# Nanobody contacts on the helix and loop face of an actinomycete sulfurtransferase

## The surface under the nanobody

The nanobody sits on a patch where a stretch of helix meets several loops of thiosulfate sulfurtransferase from Actinomycetes, an enzyme of the rhodanese family, which moves sulfur atoms between small molecules. The sequence used may be a single domain of the protein.

Target sequence: MTVTDTPTSRTLEIVHAAQEKLDRLTPQEAAAALDQGVLFIDTRTSEEQAADGVIPGAISVPRNAVEAFLDPTHRPLFTPEEAADLPPVPEPDQQVIVLCNLGLASSLSAASLQRIGLRGATDVEGGFQAWKAAGLPVVDASSS

The helical part of the patch offers Gln28, Glu29, Ala32, Ala33, Asp35 and Gln36. Around it lie loop residues: Asp23, Arg24, Leu25 and Thr26 on one stretch, Val38 just past the helix, and Asp93, Gln95, Arg119, Gly120 and Glu125 on others. The surface is therefore mixed. Two small alanines and a leucine give it a modest nonpolar area, and several acidic residues surround that area.

Starting nanobody: EVQLVESGGGLVQAGGSLRLSCVASGISLDRRTMAWYRQPPGNERDWVATIGRHGTFYADSVKGRFTVSRDNAKNTLYLQMNSLEPEDTATYYCWDRRNDIWGQGTLVTVSS

The predicted pose of the binder on its target:
Amino acid sequence: MTVTDTPTSRTLEIVHAAQEKLDRLTPQEAAAALDQGVLFIDTRTSEEQAADGVIPGAISVPRNAVEAFLDPTHRPLFTPEEAADLPPVPEPDQQVIVLCNLGLASSLSAASLQRIGLRGATDVEGGFQAWKAAGLPVVDASSS
Amino acid sequence: EVQLVESGGGLVQAGGSLRLSCVASGISLDRRTMAWYRQPPGNERDWVATIGRHGTFYADSVKGRFTVSRDNAKNTLYLQMNSLEPEDTATYYCWDRRNDIWGQGTLVTVSS
């Protein structure tokens, strides 16, 4: 339940439950991790990236593909064309950061990645909007 | 119930090294996200370093000079500070993110 007595969102209940299982990062911690070479996945749509910019060094992967793209056991199912630009497969305990716009859907994605064996998967508190509000690096989508 | 006690602060010359300790009780530090913050005189607390389950992270101002670590057997968090500069002068705090609990702080003074 939220701290209020209003009816709670079932979607937020699922999101909050996922978040309790994650070692979520602040935008500043996520930026430090990215500078250290941690795999950083931006699941925002191309429209969102075009409108708001992209994080330099992040890899764009659609939300609906992120599990398959990072799962080594799924890789043989891709065509050679699909496989050409897949992100690197992290080791099971390697940290992986997943980003969405507001830090809600990415928590579900990170929890799903943990279920497929990526124990270091997590996301960013407040998502891209919190990253941008913190004044962290953003570039135009055309220049990345 | 949960307590964090920092120690190891003191006066050190620029270029020197110092190791801070944060002994935890009431919680286990094993795979727990812990952070170091510092408060320079007359300023707000600034993030220094975080040790999480899967990695360590550092503010730009300390990257390459400071190392955060933990010793689970002693339930102790460490901050190794090398190549200290006068700008590192501050009270250093450890922080348990889960419970939002801070230690009392330990003062580090770096003289030029």

Nanobody residues are numbered sequentially along this chain. All structures and all binding outcomes described here were computed, and none was measured.

In the starting model, CDR2 did most of the work. Thr50 hydrogen-bonded to target Glu29, His54 lay over Arg119 and Gly120, and Phe57 covered the alanines. The backbones of Arg53 and Thr56 hydrogen-bonded to Asp23 and Gln36. From CDR1, Thr33 hydrogen-bonded to Asp23. From CDR3, Arg97 formed a salt bridge with Glu29. In the framework, Trp47 packed against Gln28, Glu29 and Ala32, and Lys63 paired with Asp35, while Asp60 sat close to that same acidic residue. Each round below made one change to the working design, meaning the best design up to that point.

## CDR2 over the helix: positions 50, 57 and 52

The first round tried Thr50Asp. Thr50 is a small CDR2 residue that packed against target Glu29 and hydrogen-bonded to it. Aspartate is slightly larger and carries a negative charge. The variant was predicted to bind far more weakly, and Thr50 stayed. The model did not settle on a reliable arrangement for the complex, so no new contacts can be described. Repulsion between Asp50 and Glu29 may be part of the reason.

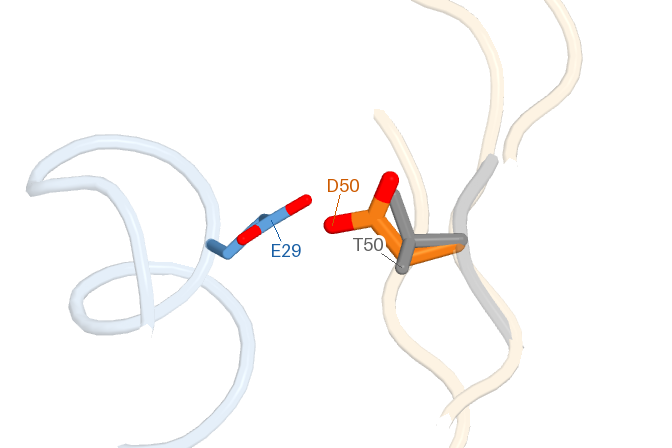
Thr50Asp laid onto the pose of the earlier design, with the old side chain in gray, the new one in orange and target residue Glu29 in blue. The close-ups each come from a single predicted structure, whose polar contacts are dashed; a bond that most other predictions lack is treated as absent in the text.

Next came Phe57Val, further along CDR2. Phe57 packed against target Leu25, Ala32, Ala33 and Gln95, bridging the helix and two loops. Valine is also nonpolar but much smaller, and it has no ring. By the model, this variant was less likely to bind, and the phenylalanine was kept. The predicted pose was too uncertain to show what Val57 touches. The likely cause is lost bulk, since valine can cover less of this surface.

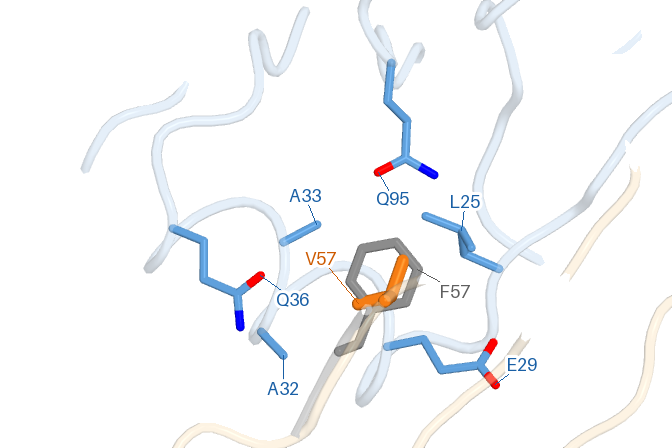
Phe57Val, shown with target residues Leu25, Glu29, Ala32, Ala33, Gln36 and Gln95.

The third round was Gly52Pro. Gly52 has no side chain and came only marginally near target Asp23. Proline adds a ring that restricts the backbone. The variant ranked lower in the predictions, so Gly52 remained. No dependable pose came out of the model, and the slight contact made by Gly52 does not account for the loss. A stiffer CDR2 backbone is one possible explanation.

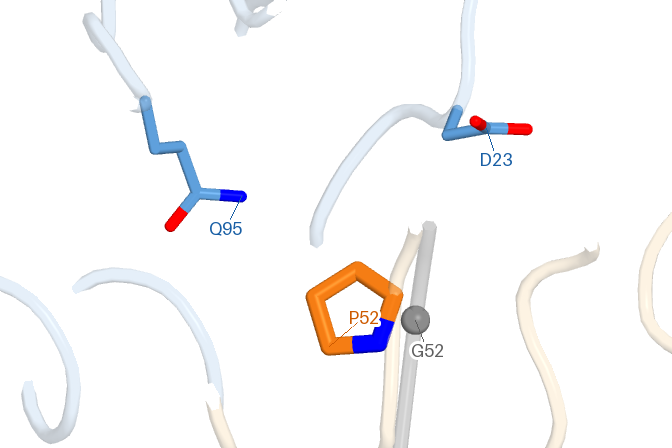
Gly52Pro, shown with target residues Asp23 and Gln95.

## The tip of CDR2 over Arg119 and Gly120

His54Tyr moved attention to the tip of CDR2. The histidine side chain hydrogen-bonded to the backbone of target Asp93 and Arg119 and packed against Arg119 and Gly120. Tyrosine is larger and still has a polar group. The two designs scored about level in the predictions, and His54 stayed in place. Tyr54 packed against Asp93, Arg119 and Gly120, but the hydrogen bonds were gone. Wider packing may have made up for their loss.

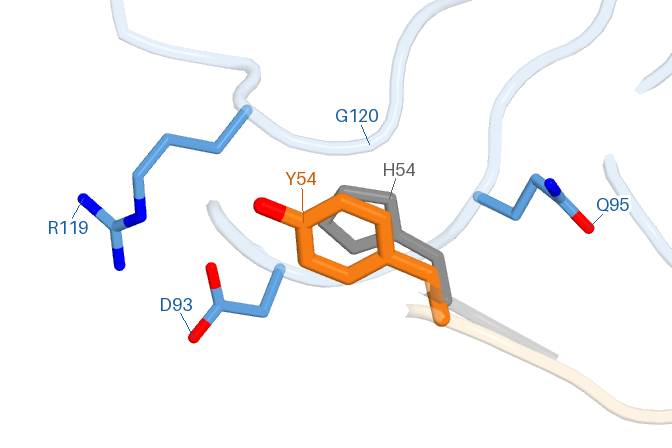
His54Tyr, shown with target residues Asp93, Gln95, Arg119 and Gly120.

## The alanine patch, CDR3 and the edge of CDR2

Phe57Thr returned to the residue covering Leu25, Ala32, Ala33 and Gln95 of the target. Threonine is close to valine in size but carries a hydroxyl group. The predicted effect was strongly negative, and Phe57 was retained. Once again there was no trustworthy pose from which to read contacts. Threonine gives up the ring and most of the nonpolar surface, which probably suits the alanine patch poorly.

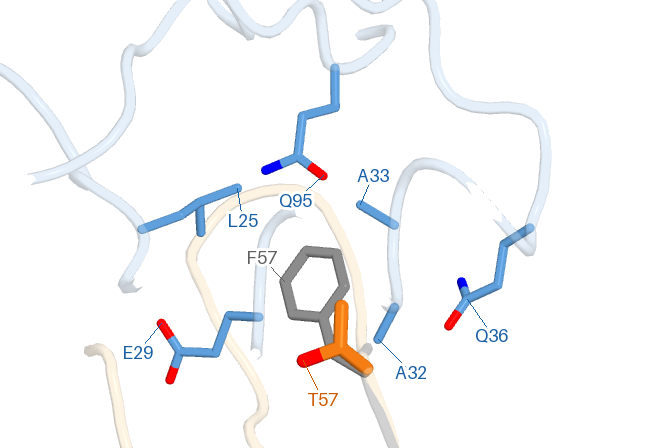
Phe57Thr laid onto the pose of the earlier design, with target residues Leu25, Glu29, Ala32, Ala33, Gln36 and Gln95.

Arg97Gly tested the main CDR3 contact. The Arg97 side chain hydrogen-bonded to the backbone of target Arg24 and formed a salt bridge with Glu29. Glycine removes the side chain altogether. This design scored far below the working design in the predictions, and Arg97 was kept. The model could not place the variant with any certainty. The plain inference is that glycine can replace neither the charge pairing nor the side-chain hydrogen bond.

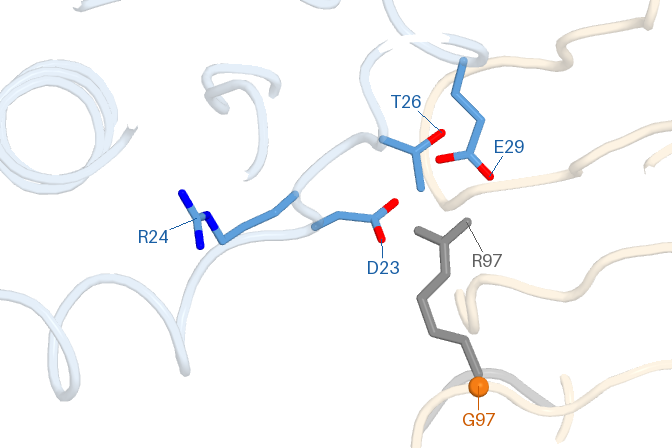
Arg97Gly laid onto the pose of the earlier design, with target residues Asp23, Arg24, Thr26 and Glu29.

Tyr58Asp followed, at the edge of CDR2. Tyr58 made only faint contact with target Ala32. The change swaps a large aromatic side chain for a short, negatively charged one. It was predicted to bind more weakly, so Tyr58 stayed. The pose was unreliable, and the little that Tyr58 touched does not explain the drop. Placing another negative charge near an acidic part of the target may have contributed.

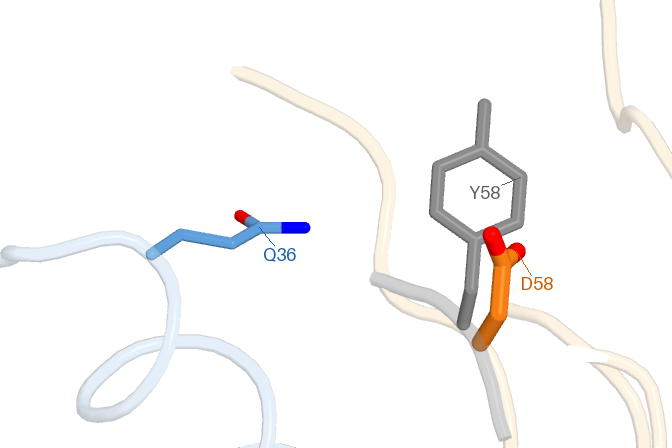
Tyr58Asp, shown with target residue Gln36.

## Charge and aromatic bulk at position 54

His54Arg put a long, positively charged side chain at the CDR2 tip, in place of the histidine that hydrogen-bonded to the backbone of Asp93 and Arg119. The model saw next to no difference in binding, and His54 was carried on. Arg54 formed a salt bridge with target Asp93, hydrogen-bonded to the backbone of Arg119 and packed against Arg119 and Gly120. It also brought its positive charge close to that of Arg119. The attraction to one neighbor and the repulsion from the other may roughly cancel.

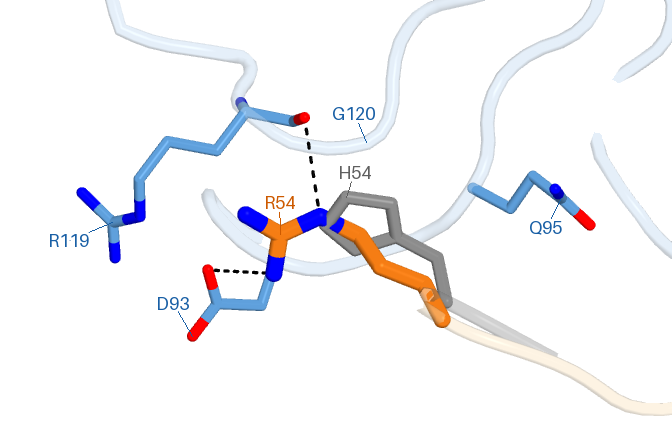
His54Arg, shown with target residues Asp93, Gln95, Arg119 and Gly120.

His54Phe was tried at the same spot. It removes the histidine's hydrogen bonds to the target backbone and offers a purely nonpolar ring. This variant was predicted to bind more tightly, by a clear margin, and Phe54 entered the working design. The new ring packed against Asp93, Gln95, Arg119 and Gly120, a wider footprint than the histidine had. That broader packing, with no polar group left to satisfy, is a reasonable explanation.

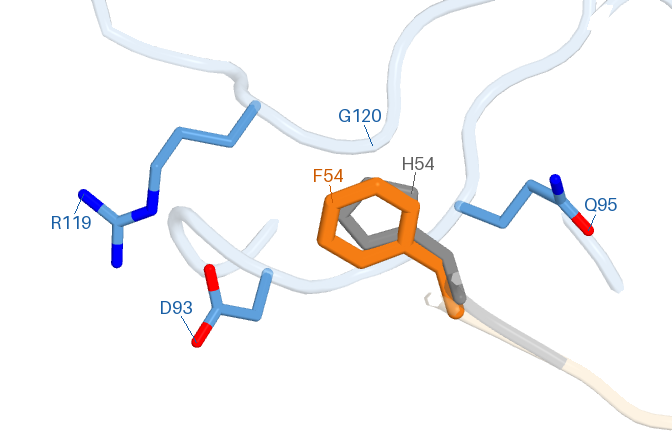
His54Phe, shown with target residues Asp93, Gln95, Arg119 and Gly120.

## Aromatic and polar groups at positions 57 and 50

With Phe54 in place, the next change was Phe57Tyr. In this working design Phe57 packed against target Ala32 and Ala33. Tyrosine keeps the ring and adds a hydroxyl group. The predicted gain was large, and Tyr57 was carried forward. Tyr57 packed against Leu25, Glu29, Ala32 and Ala33 and hydrogen-bonded to Gln95. The likely advantage is that one side chain now covers the nonpolar patch and also satisfies a polar neighbor.

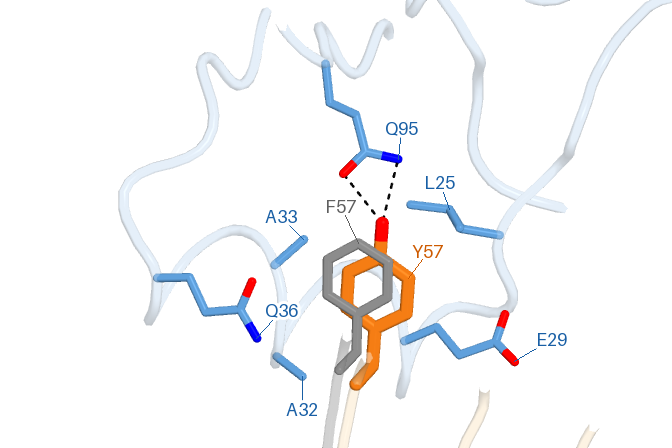
Phe57Tyr, shown with target residues Leu25, Glu29, Ala32, Ala33, Gln36 and Gln95.

Thr50Asn came back to the residue that hydrogen-bonded to Glu29. Asparagine is about the size of aspartate but has no charge, and it can form hydrogen bonds. Even so, the model placed this variant far below the working design, and Thr50 remained. There was no well-defined pose to examine. Because the uncharged asparagine also fared badly, repulsion from Glu29 cannot be the whole story at this position. Both replacements are bulkier than threonine, so a tight fit is a possible common cause.

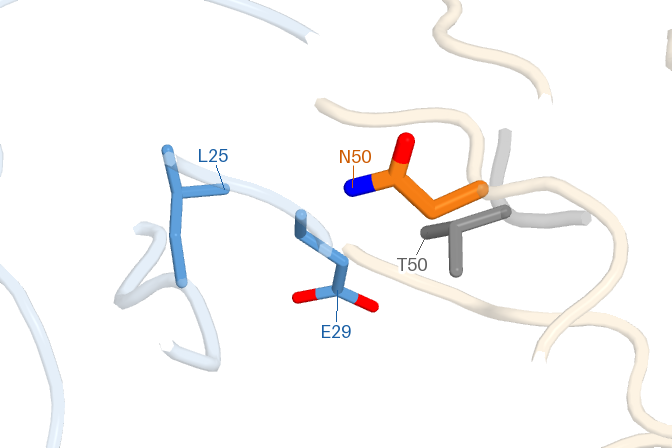
Thr50Asn, shown with target residues Leu25 and Glu29.

Tyr57Asp then replaced the tyrosine that covered Leu25, Glu29 and the two alanines and hydrogen-bonded to Gln95. Aspartate is short and negatively charged. The variant was much less likely to bind, by the model, and Tyr57 was kept. Its contacts could not be read with confidence. Losing the ring is the probable main cost, and a negative charge near Glu29 would not help.

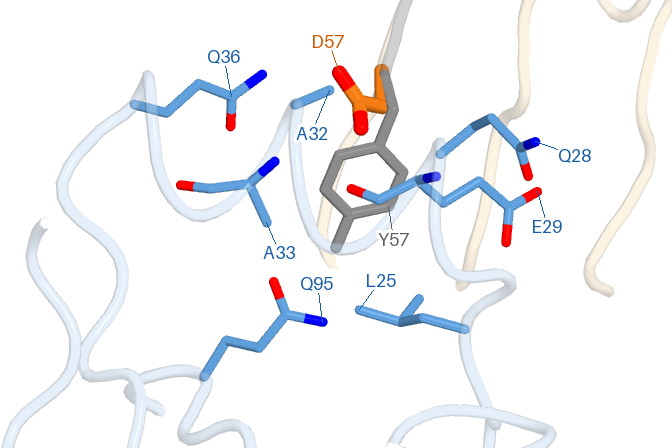
Tyr57Asp laid onto the pose of the earlier design, with target residues Leu25, Gln28, Glu29, Ala32, Ala33, Gln36 and Gln95.

## Nonpolar reach at the CDR2 tip, and CDR1 beside Asp23

Phe54Leu kept the CDR2 tip nonpolar but gave up the ring. In the working design of that moment, Phe54 packed against target Gln95, Arg119 and Gly120. The prediction was essentially unchanged, and Phe54 stayed. Leu54 packed only against Gly120. The smaller set of contacts would suggest a loss, so they do not explain why the two came out even.

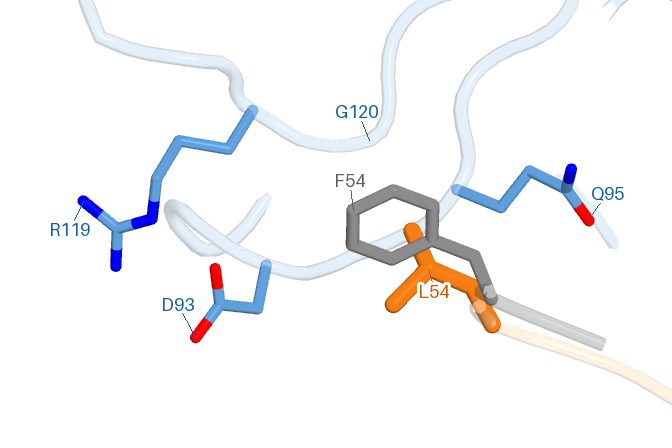
Phe54Leu, shown with target residues Asp93, Gln95, Arg119 and Gly120.

Thr33Gln was a change in CDR1, where Thr33 hydrogen-bonded to target Asp23. Glutamine is longer and also polar. The design ranked higher in the predictions, a clear improvement, and Gln33 joined Phe54 and Tyr57 in the working design. Gln33 packed against Asp23, and its side chain hydrogen-bonded to the backbone of Arg24. Its extra length probably allows that reach. The neighborhood shifted too: Arg53 lost its backbone hydrogen bond to Asp23 and came near the like-charged Arg119, while Tyr57 gave up Leu25 and Glu29 and packed against Gln36.

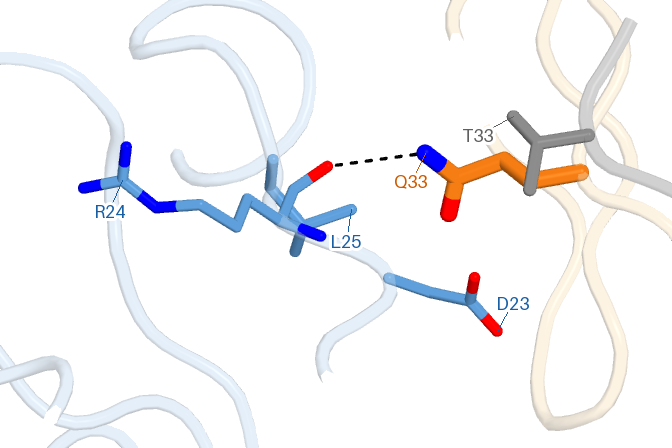
Thr33Gln, shown with target residues Asp23, Arg24 and Leu25.

Phe54Met put a flexible, nonpolar side chain where Phe54 packed against Asp93, Gln95, Arg119 and Gly120. The predicted effect was negative, and the phenylalanine stayed. Met54 packed against the same four target residues, so the contacts do not account for the drop.

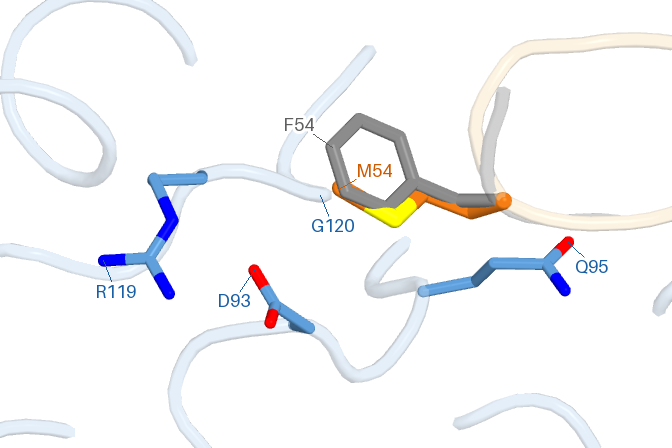
Phe54Met, shown with target residues Asp93, Gln95, Arg119 and Gly120.

Phe54Asp replaced the same ring with a short, charged side chain. It was predicted to bind far more weakly, and Phe54 was kept. Asp54 made only glancing contact with Asp93 and Gly120. Most of the packing was lost, which is the likeliest reason, and the target's Asp93 is a poor neighbor for another negative charge.

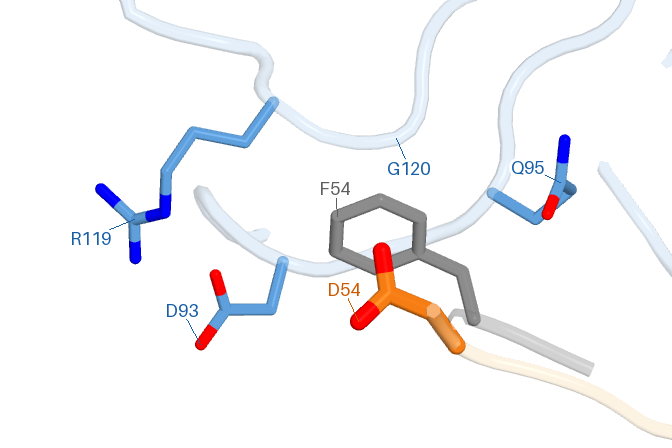
Phe54Asp, shown with target residues Asp93, Gln95, Arg119 and Gly120.

## The CDR3 charge and the polar group at position 57

Arg97Lys kept the positive charge in CDR3 but changed the group that carries it. Arg97 formed salt bridges with target Glu29 and Glu125, and its side chain hydrogen-bonded to the backbone of Arg24. The two versions were predicted to bind about equally well, and Arg97 stayed. Lys97 made the same set of contacts. Retaining the charge appears to be enough here.

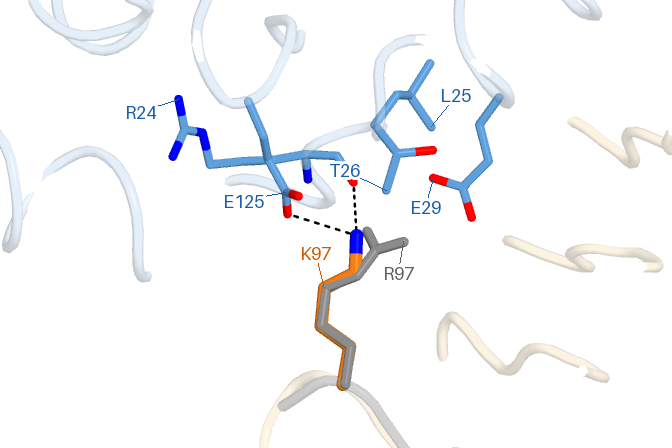
Arg97Lys, shown with target residues Arg24, Leu25, Thr26, Glu29 and Glu125.

Tyr57Ser kept a hydroxyl group but removed the ring that packed against Ala32, Ala33 and Gln36, along with the hydrogen bond to Gln95. The variant scored far below the working design in the predictions, and Tyr57 was retained. Ser57 only grazed Glu29, Ala32 and Gln36. Nearby, Phe54 no longer packed against Gln95 and Thr56 lost its backbone hydrogen bond to Gln36, although Arg53 regained its own to Asp23. A hydroxyl group without the ring seems unable to hold this site.

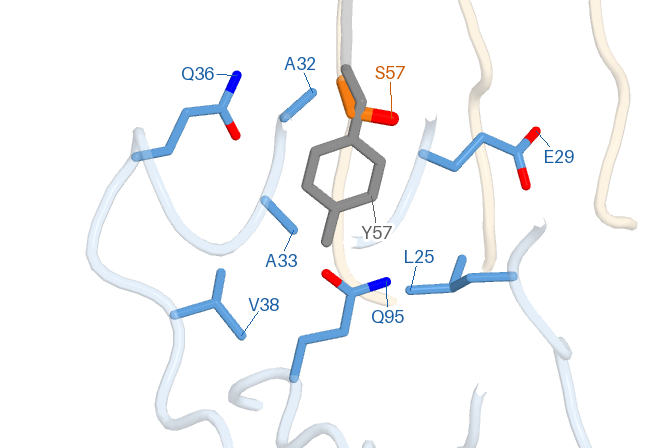
Tyr57Ser, shown with target residues Leu25, Glu29, Ala32, Ala33, Gln36, Val38 and Gln95.

## The best design

The best design overall was the one carrying Thr33Gln + His54Phe + Phe57Tyr. It was predicted to bind far more tightly than the starting nanobody, and its modelled interface was well defined. The salt bridge between Lys63 and target Asp35 seen at the start was absent from it, and Arg53 remained near the like-charged Arg119.

Final nanobody: EVQLVESGGGLVQAGGSLRLSCVASGISLDRRQMAWYRQPPGNERDWVATIGRFGTYYADSVKGRFTVSRDNAKNTLYLQMNSLEPEDTATYYCWDRRNDIWGQGTLVTVSS

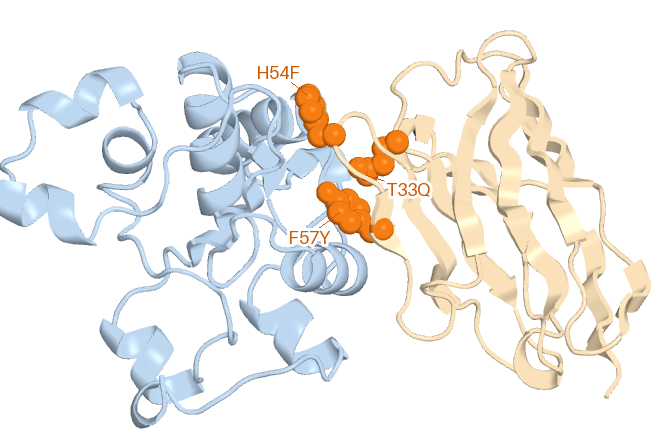
The whole final complex, with the target in pale blue, the nanobody in pale orange and the side chains that differ from the start as orange spheres.

## What this target wants from a binder

The predictions favor a large aromatic side chain at position 57, over Ala32 and Ala33. Tyrosine did best, probably because it can also hydrogen-bond to Gln95. Phenylalanine was workable, while valine, threonine, serine and aspartate all lost ground. Neither nonpolar character alone nor a hydroxyl group alone was enough.

At position 54, over Arg119 and Gly120, they favor a nonpolar side chain. Phenylalanine improved on histidine, and leucine matched phenylalanine. Tyrosine and arginine only matched histidine. Methionine fell behind for no visible reason, so nonpolar character is a guide rather than a guarantee. Aspartate should be avoided.

Position 97 needs a positive charge facing Glu29 and Glu125; arginine and lysine served equally well, and glycine failed. Position 50 favors the small threonine beside Glu29, since both aspartate and asparagine were heavily penalized. At position 33, the longer, polar glutamine was favored over threonine, though this rests on a single comparison in which neighboring contacts also shifted.

Aspartate was predicted to do harm at positions 50, 54, 57 and 58, which fits a target surface rich in acidic residues. Uncharged replacements failed at some of these positions too, so lost shape and packing matter as well as charge. Proline at position 52 was also unfavorable, and Gly52 is best left alone. Trp47, Arg53, Thr56, Asp60 and Lys63 were never varied, so their importance remains open. Asp60, close to target Asp35, and Arg53, close to Arg119, are like-charge pairs whose effect is unknown.